Antibody variants against a DUF4351 domain-containing protein

The target is a DUF4351 domain-containing protein from Desulfuromonadaceae.

Target sequence: MKHLTRFGILRLQFLQSCKPELLQEMQHAGALEDHLVSSQRSAEWELDQLIFAGMEEEEAELFILNEYIMA

Starting antibody, the first template, with heavy chain (HC) and light chain (LC) each numbered sequentially: VH: EVQLVESGGGLVQPGGSLRLSCAASGFTFSRSIIHWVRQAPGKGLEWVASIFLSFGITSYADSVKGRFTISADTSKNTAYLQMNSLRAEDTAVYYCARATHKGTDYWGQGTLVTVSS VL: DIQMTQSPSSLSASVGDRVTITCRASQSIRRYLAWYQQKPGKAPKLLIYSFDDLESGVPSRFSGSRSGTDFTLTISSLQPEDFATYYCQQYYMLPLTFGQGTKVEIK

Co-folded model of the target and the binder:
Amino acid sequence: MKHLTRFGILRLQFLQSCKPELLQEMQHAGALEDHLVSSQRSAEWELDQLIFAGMEEEEAELFILNEYIMA
Amino acid sequence: EVQLVESGGGLVQPGGSLRLSCAASGFTFSRSIIHWVRQAPGKGLEWVASIFLSFGITSYADSVKGRFTISADTSKNTAYLQMNSLRAEDTAVYYCARATHKGTDYWGQGTLVTVSS
Amino acid sequence: DIQMTQSPSSLSASVGDRVTITCRASQSIRRYLAWYQQKPGKAPKLLIYSFDDLESGVPSRFSGSRSGTDFTLTISSLQPEDFATYYCQQYYMLPLTFGQGTKVEIK
């Protein structure tokens, strides 16, 4: 299993708590690890883009959590 | 399948205007990042403009600032590049492309803009 | 702005050769380096992103590596379809910047 960073762990925790049927569907399809890695990579890269564009870190993180983690 | 289709290129005289379109499908356009990248004949790739659709931020290369405007209509899944005050050095194939953490993973086929008298 | 210095500008090679193309960033771009292949009259095609991640459908003879701000594209055994122009690109911050390209020609 690939190493998950903070956003990957948060995505997994959100799916476990709030979308367990979606989690099961991804596990059954063998797609969960790829989904978690893709989610964390998107979150990390876009967080940097928002900060570079001048967004405050707290605001940028909230946007990223809503877009990639809690979706 | 992700698709990007450019249109609107053509022949224009110096000082003229053109509007390029980039029709998108196969992904969530309203939360995407779209780039315009151009390539002059026989030359390399040059970034022109970007739009971050989730929060409406646009950015431009210094060579086109004040002359080009990137925009989008999310109801039509289409990005636009309005090009004003065109110069001979703007002659190029213009590509629209989607940006993600994978860089620019999907490109259109390009549309040629020729600025010549 | 981040300058991408790509070398060589061109090279001649035979089918089966190992080909190495390098790209140096003028400052840190973390892992955000992509490699593209472009054939005449076609749009660029993504080969490698995040300096060493192979895009889906790209043959395993293509690989990428990094040492600090120096990045390398390697084609382990050149095939006839690999004769093309290759570009590196940083996508860490705007303005996006590309290397000037490397034309790989048949010897």
């Amino acid at each position: 299993m690939k190493h998950l960073t903070r956003f990957g762990i948060l995505r997994l925790q959100f799916l476990q708590s709030c979308k367990p049927e979606l989690l099961q569907e991804m596990q059954h399809a063998g797609a969960l690890e790829d989904h978690l890695v893709s989610s964390q990579r998107s979150a990390e890269w876009e967080l940097d883009q928002l900060i570079f564009a001048g967004m405050e870190e707290e605001e940028a993180e909230l946007f990223i959590l809503n877009e990639y983690i809690m979706a | 399948e992700v698709q990007l289709v450019e249109s609107g290129g053509g022949l224009v005289q110096p000082g003229g205007s053109l509007r390029l379109s980039c029709a998108a499908s196969g992904f969530t356009f309203s939360r995407s990042i779209i780039h315009w990248v151009r390539q002059a004949p026989g030359k390399g790739l040059e970034w022109v403009a970007s739009i971050f659709l989730s929060f409406g931020i646009t950015s431009y290369a210094d060579s086109v600032k004040g002359r080009f405007t990137i925009s989008a209509d999310t109801s039509k899944n289409t990005a636009y590049l309005q090009m004003n005050s065109l110069r001979a050095e703007d002659t190029a194939v213009y590509y629209c492309a989607r940006a993600t953490h994978k860089g620019t993973d999907y490109w259109g086929q390009g549309t040629l803009v020729t600025v010549s008298s | 702005d981040i300058q991408m210095t790509q070398s060589p500008s061109s090279l001649s090679a035979s089918v089966g050769d190992r080909v190495t193309i390098t790209c140096r960033a003028s400052q840190s771009i973390r892992r955000y380096l992509a490699w593209y292949q472009q054939k005449p009259g076609k749009a660029p095609k993504l080969l490698i992103y995040s300096f060493d991640d192979l895009e889906s459908g790209v043959p395993s003879r293509f690989s990428g590596s990094r040492s600090g701000t120096d990045f390398t594209l390697t084609i382990s055994s050149l095939q006839p379809e690999d004769f093309a122009t290759y570009y590196c690109q940083q996508y860490y911050m705007l303005p996006l910047t590309f290397g000037q390209g490397t034309k790989v020609e048949i010897k």

Every structure and every effect described here is a computer prediction scored at the binding interface, not a laboratory measurement.

1. In the template, HC His101 in CDR-H3 packs against target Arg41, Ser42 and Trp45 and hydrogen-bonds to Ser42. LC Tyr32 in CDR-L1 also packs on Trp45, while LC Tyr92 in CDR-L3 packs on Phe52 and makes a backbone hydrogen bond to Gln49. What happens with HC His101Thr/LC Tyr32Phe/LC Tyr92Asp? The variant scores far below the template, which stays unchanged. The model cannot settle on how the two proteins meet, so no new contacts can be read. Less packing surface may contribute, since threonine and aspartate are both smaller than what they replace, but the three mutations cannot be separated.

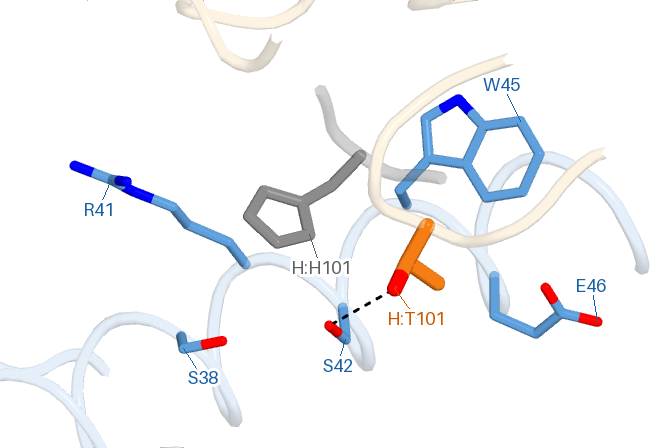
HC His101Thr beside target Ser38, Arg41, Ser42, Trp45 and Glu46, with the old side chain in gray, the new one in orange and target residues in blue. The close-ups each come from a single predicted structure, whose polar contacts are dashed; the text goes by what most predictions agree on, which may be fewer bonds.

2. LC Tyr91 sits in CDR-L3, where its ring packs on target Trp45 and its backbone hydrogen-bonds to the same residue. Can a larger aromatic ring, LC Tyr91Trp, take its place? In silico, the variant underperforms the template by a wide margin, and tyrosine stays. The predicted binding arrangement becomes unreliable. Both side chains are aromatic, so the extra bulk of tryptophan is a possible reason.

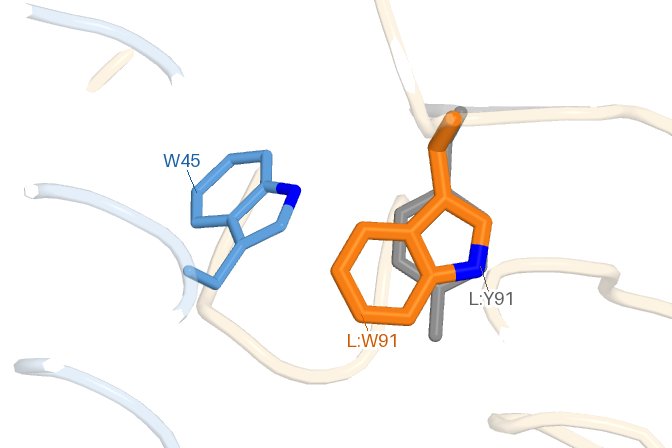
LC Tyr91Trp, laid onto the earlier design's pose, beside target Trp45.

3. Now four positions change together: HC Arg31Lys/LC Arg31Met/LC Tyr32Arg/LC Tyr91Gly. HC Arg31 in CDR-H1 forms a salt bridge with target Glu67; LC Arg31 in CDR-L1 lies near target Arg41, which has the same charge; LC Tyr32 and LC Tyr91 both pack on Trp45. How does the sum of these play out? The variant is predicted to bind far worse, so none of the four is kept. Its placement on the target is too uncertain to reveal contacts. Losing two aromatic rings beside Trp45 may matter, though nothing here isolates that effect.

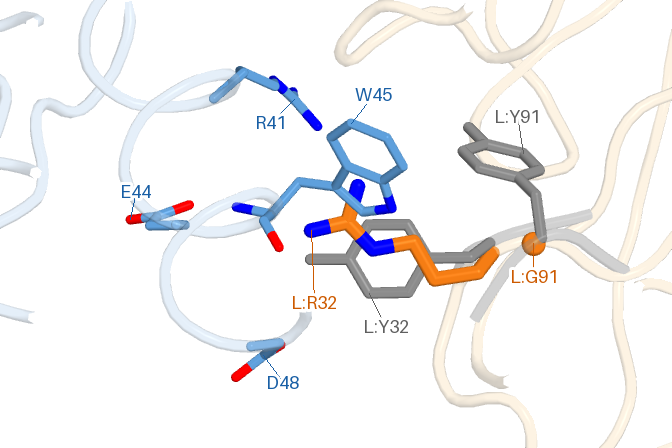
LC Tyr32Arg and LC Tyr91Gly, laid onto the earlier design's pose, near target Arg41, Glu44, Trp45 and Asp48.

4. HC Phe55, in CDR-H2, packs on target Leu50 and Phe63. Does the site need phenylalanine, or will the smaller, more polar ring of HC Phe55His do? The variant scores level with the template, and phenylalanine is retained. Histidine still packs on Phe63 but exchanges Leu50 for Met55, while HC Ile33 gains a contact with Glu46. The exchanged contacts may roughly offset one another.

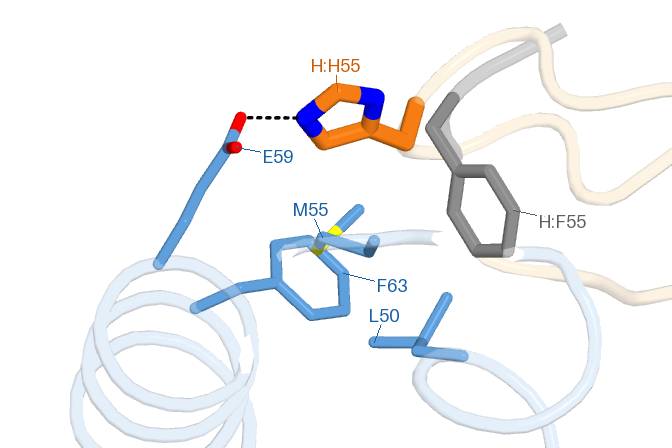
HC Phe55His with target Leu50, Met55, Glu59 and Phe63.

5. HC Ser54 in CDR-H2 touches target Phe63, and LC Tyr32 and LC Tyr91 pack on Trp45. What does HC Ser54His/LC Tyr32Met/LC Tyr91Val do to this surface? The modelled interaction gets much weaker, and the template stands. The variant has no dependable predicted arrangement. Methionine and valine are nonpolar but not aromatic, so lost ring contact with Trp45 is a plausible factor; the histidine's share is unknown.

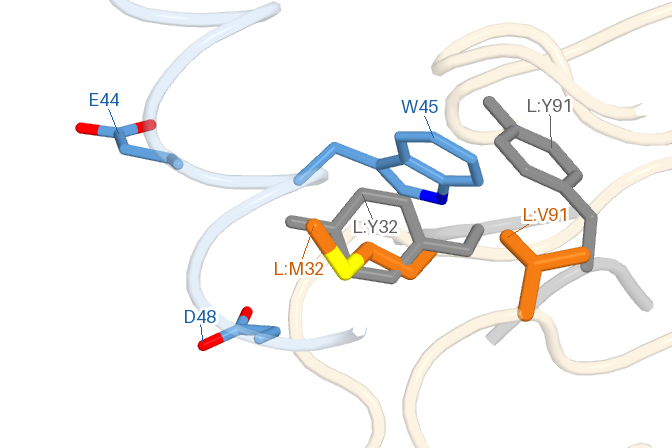
LC Tyr32Met and LC Tyr91Val near target Glu44, Trp45 and Asp48.

6. Back to HC His101, which packs on target Arg41, Ser42 and Trp45 and hydrogen-bonds to Ser42. What if a larger aromatic residue stands there, as in HC His101Tyr? The variant outperforms the template in silico and becomes the new template, carrying Tyr101 forward. The tyrosine keeps all three packing partners and adds Ser38, though the hydrogen bond to Ser42 disappears. LC Ser50 also gains a hydrogen bond to Arg41. The larger ring probably helps by covering more of the target.

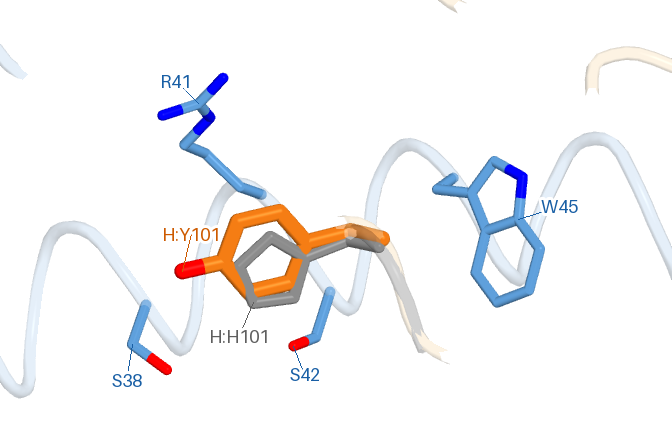
HC His101Tyr with target Ser38, Arg41, Ser42 and Trp45.

7. LC Met93, in CDR-L3, packs on target Phe52. Is its flexible chain important, or will the branched LC Met93Ile serve? The modelled interface neither improves nor deteriorates appreciably, and methionine stays in the template. Isoleucine also packs on Phe52, which fits one nonpolar side chain standing in for another. Elsewhere, HC Tyr101 loses its contact with Ser38.

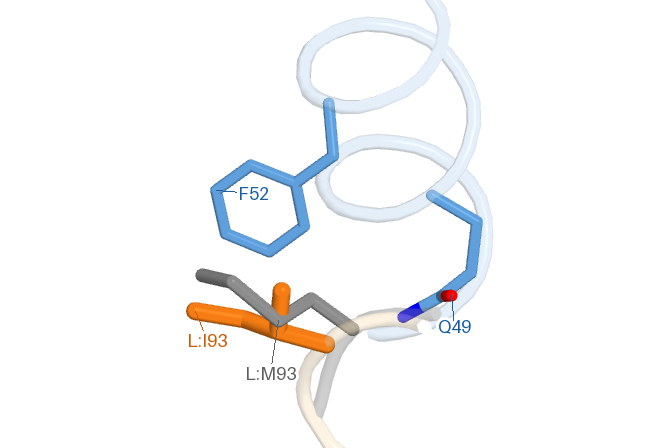
LC Met93Ile with target Gln49 and Phe52.

8. The next variant combines HC Ile33Val/HC Thr100Ile/LC Tyr49Asp/LC Tyr92Phe. HC Ile33 packs on target Trp45 and Glu46; HC Thr100 has only slight contact with Trp45, as does LC Tyr49 with Arg41; LC Tyr92 packs on Phe52 and bonds through its backbone to Gln49. Do these mostly modest substitutions add up to anything? They do: the variant is predicted to bind far worse, and the template is untouched. With no trustworthy placement to inspect, the contacts do not explain which mutation is responsible.

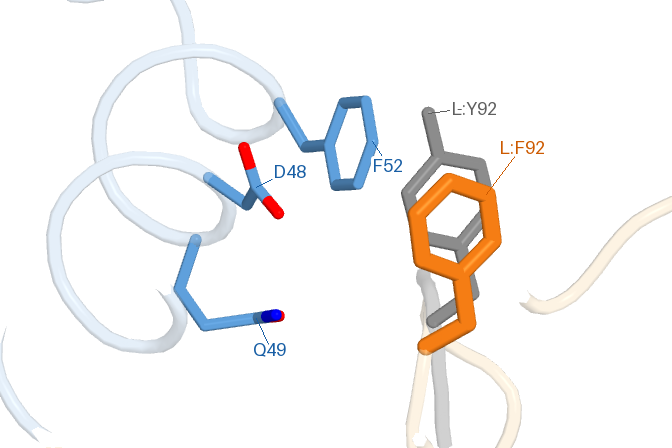
LC Tyr92Phe with target Asp48, Gln49 and Phe52.

9. HC Tyr101 now packs on target Ser38, Arg41, Ser42 and Trp45. Would a long, positively charged side chain, HC Tyr101Arg, work in the same place? The variant scores far below the template, so tyrosine remains. The predicted complex loses its definition, and no replacement contacts can be assigned. One likely problem is bringing a positive charge close to Arg41 while giving up an aromatic ring.

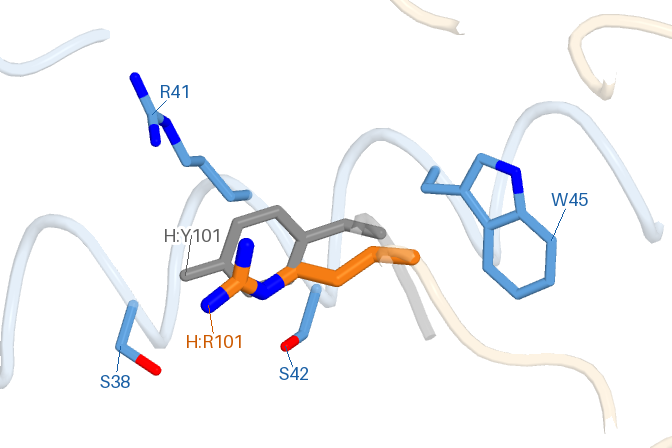
HC Tyr101Arg with target Ser38, Arg41, Ser42 and Trp45.

10. Consider HC Phe52Leu/HC Tyr101His/LC Met93Ser. HC Phe52 in CDR-H2 packs on target Gln49, HC Tyr101 spans Ser38, Arg41, Ser42 and Trp45, and LC Met93 packs on Phe52 of the target. Can the interface absorb all three? In silico the variant underperforms severely, and nothing is carried forward. Its position on the target is poorly defined. All three new side chains are smaller, so reduced packing may be involved, but the individual effects stay hidden.

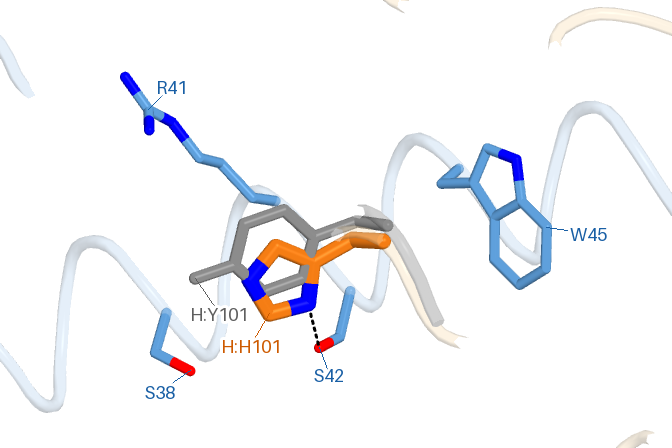
HC Tyr101His with target Ser38, Arg41, Ser42 and Trp45.

11. HC Arg31 forms a salt bridge with target Glu67, HC Ile33 packs on Trp45 and Glu46, HC Phe55 on Leu50 and Phe63, and LC Tyr32 on Trp45. How does HC Arg31Lys/HC Ile33Val/HC Phe55Met/LC Tyr32Lys compare? The modelled interface deteriorates drastically, leaving the template as it is. No reliable contacts emerge. Two aromatic rings are lost at once, a possible cause, although the grouping prevents a firm assignment.

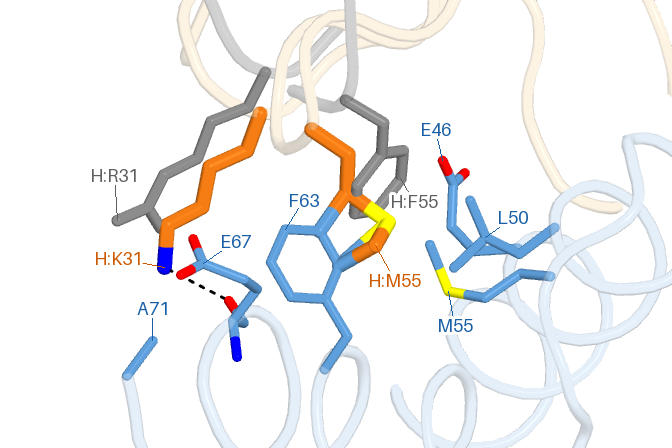
HC Phe55Met and HC Arg31Lys near target Glu46, Leu50, Met55, Phe63, Glu67 and Ala71.

12. HC Ile57, in CDR-H2, packs on target Ala53, close to where HC Phe55 meets Leu50 and Phe63; LC Tyr32 packs on Trp45. What follows from HC Phe55Asp/HC Ile57Lys/LC Tyr32Pro? The variant is predicted to bind far worse, and all three mutations are dropped. Again the binding arrangement is unresolved. Aspartate would set a charge against the nonpolar Leu50 and Phe63, which may be costly, but its effect is not isolated.

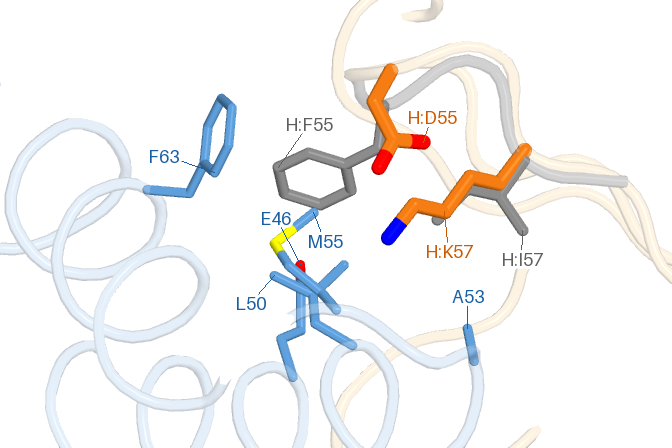
HC Phe55Asp and HC Ile57Lys, laid onto the earlier design's pose, near target Glu46, Leu50, Ala53, Met55 and Phe63.

13. Could a new charge pair make up for a lost one? HC Arg31Asn/HC Ile33Arg/LC Met93Glu alters the salt bridge to target Glu67, the packing on Trp45 and Glu46, and the packing on Phe52. The variant scores below the template, which is kept. HC Arg33 does form a salt bridge with Glu46 and packs on Trp45 and Gln49, and LC Glu93 still packs on Phe52. HC Asn31, however, has no steady contact. HC Phe52 trades Gln49 for Leu50, HC Phe55 gains Met55, HC Tyr101 loses Ser38, and LC Ser50 loses its hydrogen bond to Arg41. The missing Glu67 salt bridge may weigh on the result, but the changes are entangled.

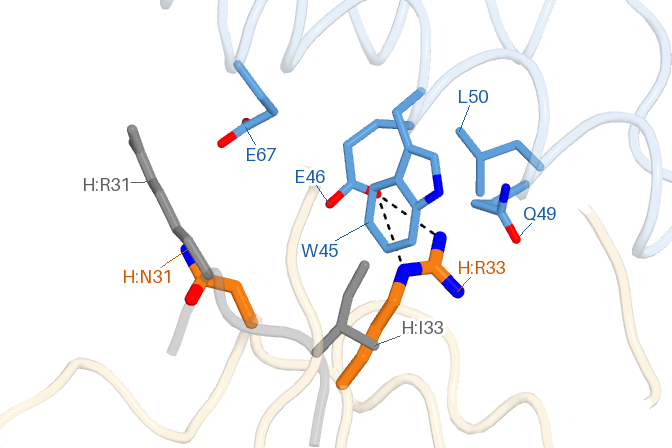
HC Ile33Arg and HC Arg31Asn with target Trp45, Glu46, Gln49, Leu50 and Glu67.

14. What does HC Phe52Ile/HC Ile57Arg/LC Arg31Asp/LC Leu94Pro bring? HC Phe52 packs on target Gln49, HC Ile57 packs on Ala53, LC Arg31 sits near the like-charged Arg41, and LC Leu94 in CDR-L3 has no steady contact. The variant is predicted to bind better, and all four mutations enter the new template. HC Ile52 still packs on Gln49. HC Arg57 keeps Ala53 and adds a side-chain hydrogen bond to its backbone. LC Asp31 and LC Pro94 make no steady contact. HC Phe55 swaps Phe63 for Met55, and HC Tyr101 loses Ser38. The added hydrogen bond and the removal of a like charge near Arg41 may both help, but the credit cannot be divided.

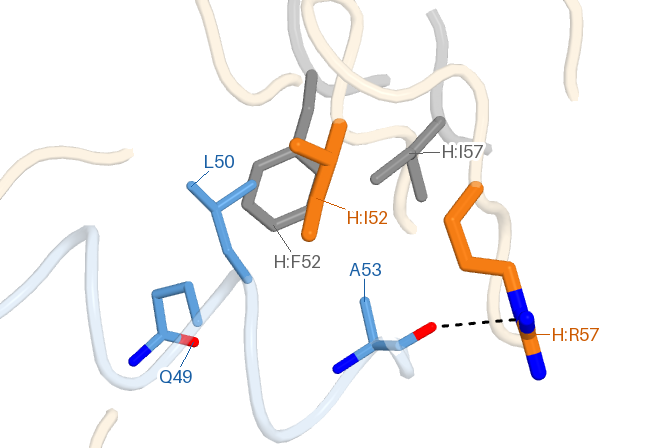
HC Phe52Ile and HC Ile57Arg with target Gln49, Leu50 and Ala53.

15. HC Ser54 packs on target Phe63. How much does its small side chain matter, if HC Ser54Gly removes it? The variant scores about the same as the template, and serine is kept. Glycine leaves only a faint contact with Phe63. Serine is already small, so there is probably little packing to lose.

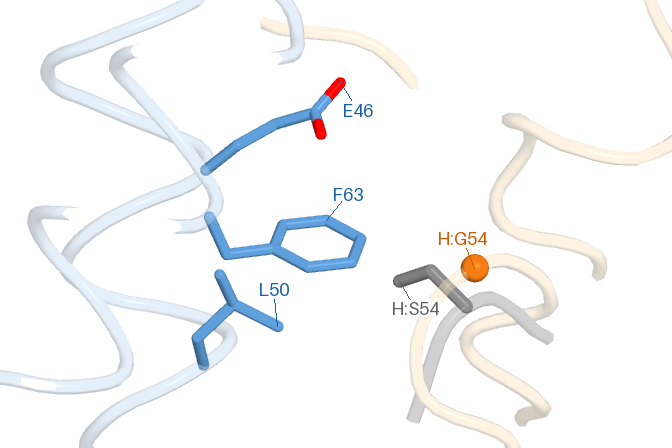
HC Ser54Gly near target Glu46, Leu50 and Phe63.

16. In HC Thr104Phe/LC Arg30Lys/LC Leu96Tyr, only one original residue has a steady contact: LC Arg30, in CDR-L1, forms a salt bridge with target Asp48. HC Thr104 in CDR-H3 and LC Leu96 in CDR-L3 have none. Is there anything to gain here? The modelled interaction gets stronger, and all three mutations join the template. LC Lys30 preserves the salt bridge, LC Tyr96 forms a hydrogen bond to Gln49, and LC Tyr92 now also packs on Asp48. HC Phe104 still touches nothing steadily. The new hydrogen bond is a plausible contributor, not a proven one.

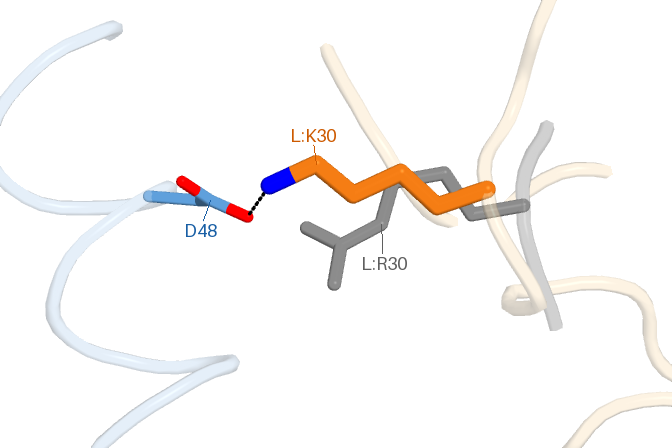
LC Arg30Lys with target Asp48.

17. HC Tyr101 packs on target Arg41, Ser42 and Trp45 in the current template. Can HC Tyr101Lys hold the same ground with a flexible, charged chain? The variant underperforms in silico, and tyrosine stays. Lysine gains hydrogen bonds to Ser38 and Ser42 and packs on Ser38, Arg41 and Ser42, yet loses Trp45. The lost aromatic contact, together with a positive charge near Arg41, probably outweighs the new hydrogen bonds.

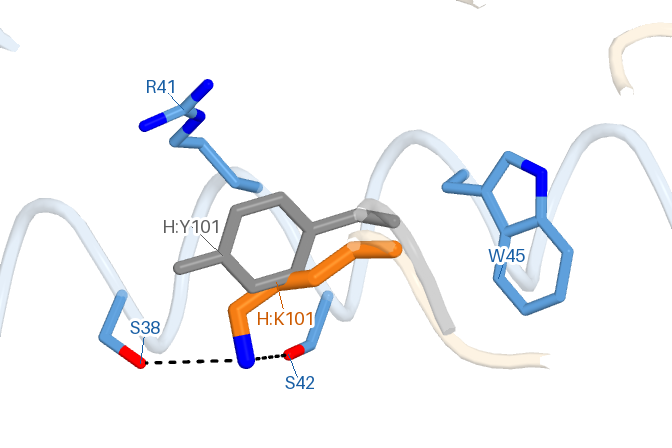
HC Tyr101Lys with target Ser38, Arg41, Ser42 and Trp45.

The template from the sixteenth trial is therefore the overall best, and is predicted to bind far better than the starting antibody. It carries HC Phe52Ile/Ile57Arg/His101Tyr/Thr104Phe and LC Arg30Lys/Arg31Asp/Leu94Pro/Leu96Tyr.

Final sequence: VH: EVQLVESGGGLVQPGGSLRLSCAASGFTFSRSIIHWVRQAPGKGLEWVASIILSFGRTSYADSVKGRFTISADTSKNTAYLQMNSLRAEDTAVYYCARATYKGFDYWGQGTLVTVSS VL: DIQMTQSPSSLSASVGDRVTITCRASQSIKDYLAWYQQKPGKAPKLLIYSFDDLESGVPSRFSGSRSGTDFTLTISSLQPEDFATYYCQQYYMPPYTFGQGTKVEIK

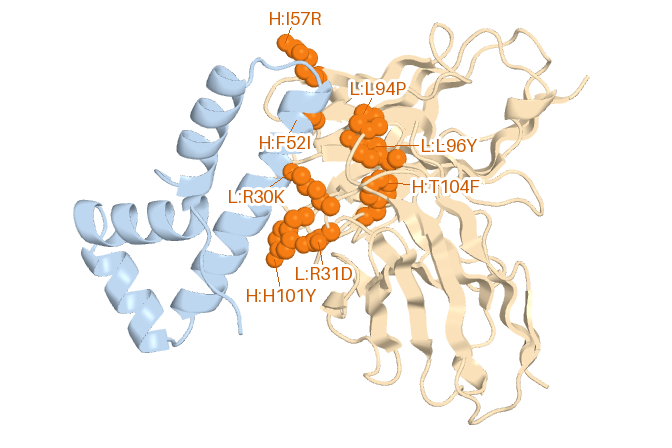
The whole final complex, with the target in pale blue, the binder in pale orange and the side chains that differ from the start as orange spheres.

What does this target want from a binder? The predictions favor aromatic side chains around target Trp45. HC 101 is the clearest case: tyrosine beats histidine, while arginine and lysine, each tested alone, both lose. LC Tyr91 also looks important, since even tryptophan alone fails there. LC Tyr32 appears to belong to the same group, but it was only ever changed alongside other residues.

Charge is favored where it meets an opposite partner: HC Arg31 with Glu67, and LC Lys30 with Asp48. The evidence for HC Arg31 comes only from combined mutations. Extra positive charge near Arg41 is best avoided, as HC 101 suggests. Hydrogen-bonding side chains at HC 57 (arginine, to the Ala53 backbone) and LC 96 (tyrosine, to Gln49) occur in improved variants, though neither was tested alone.

Some positions are more forgiving. HC 55 accepts phenylalanine or histidine, LC 93 accepts methionine or isoleucine against Phe52, and HC 54 accepts serine or glycine. Other replacements at these three sites appear only in losing combinations, so their own effects remain open.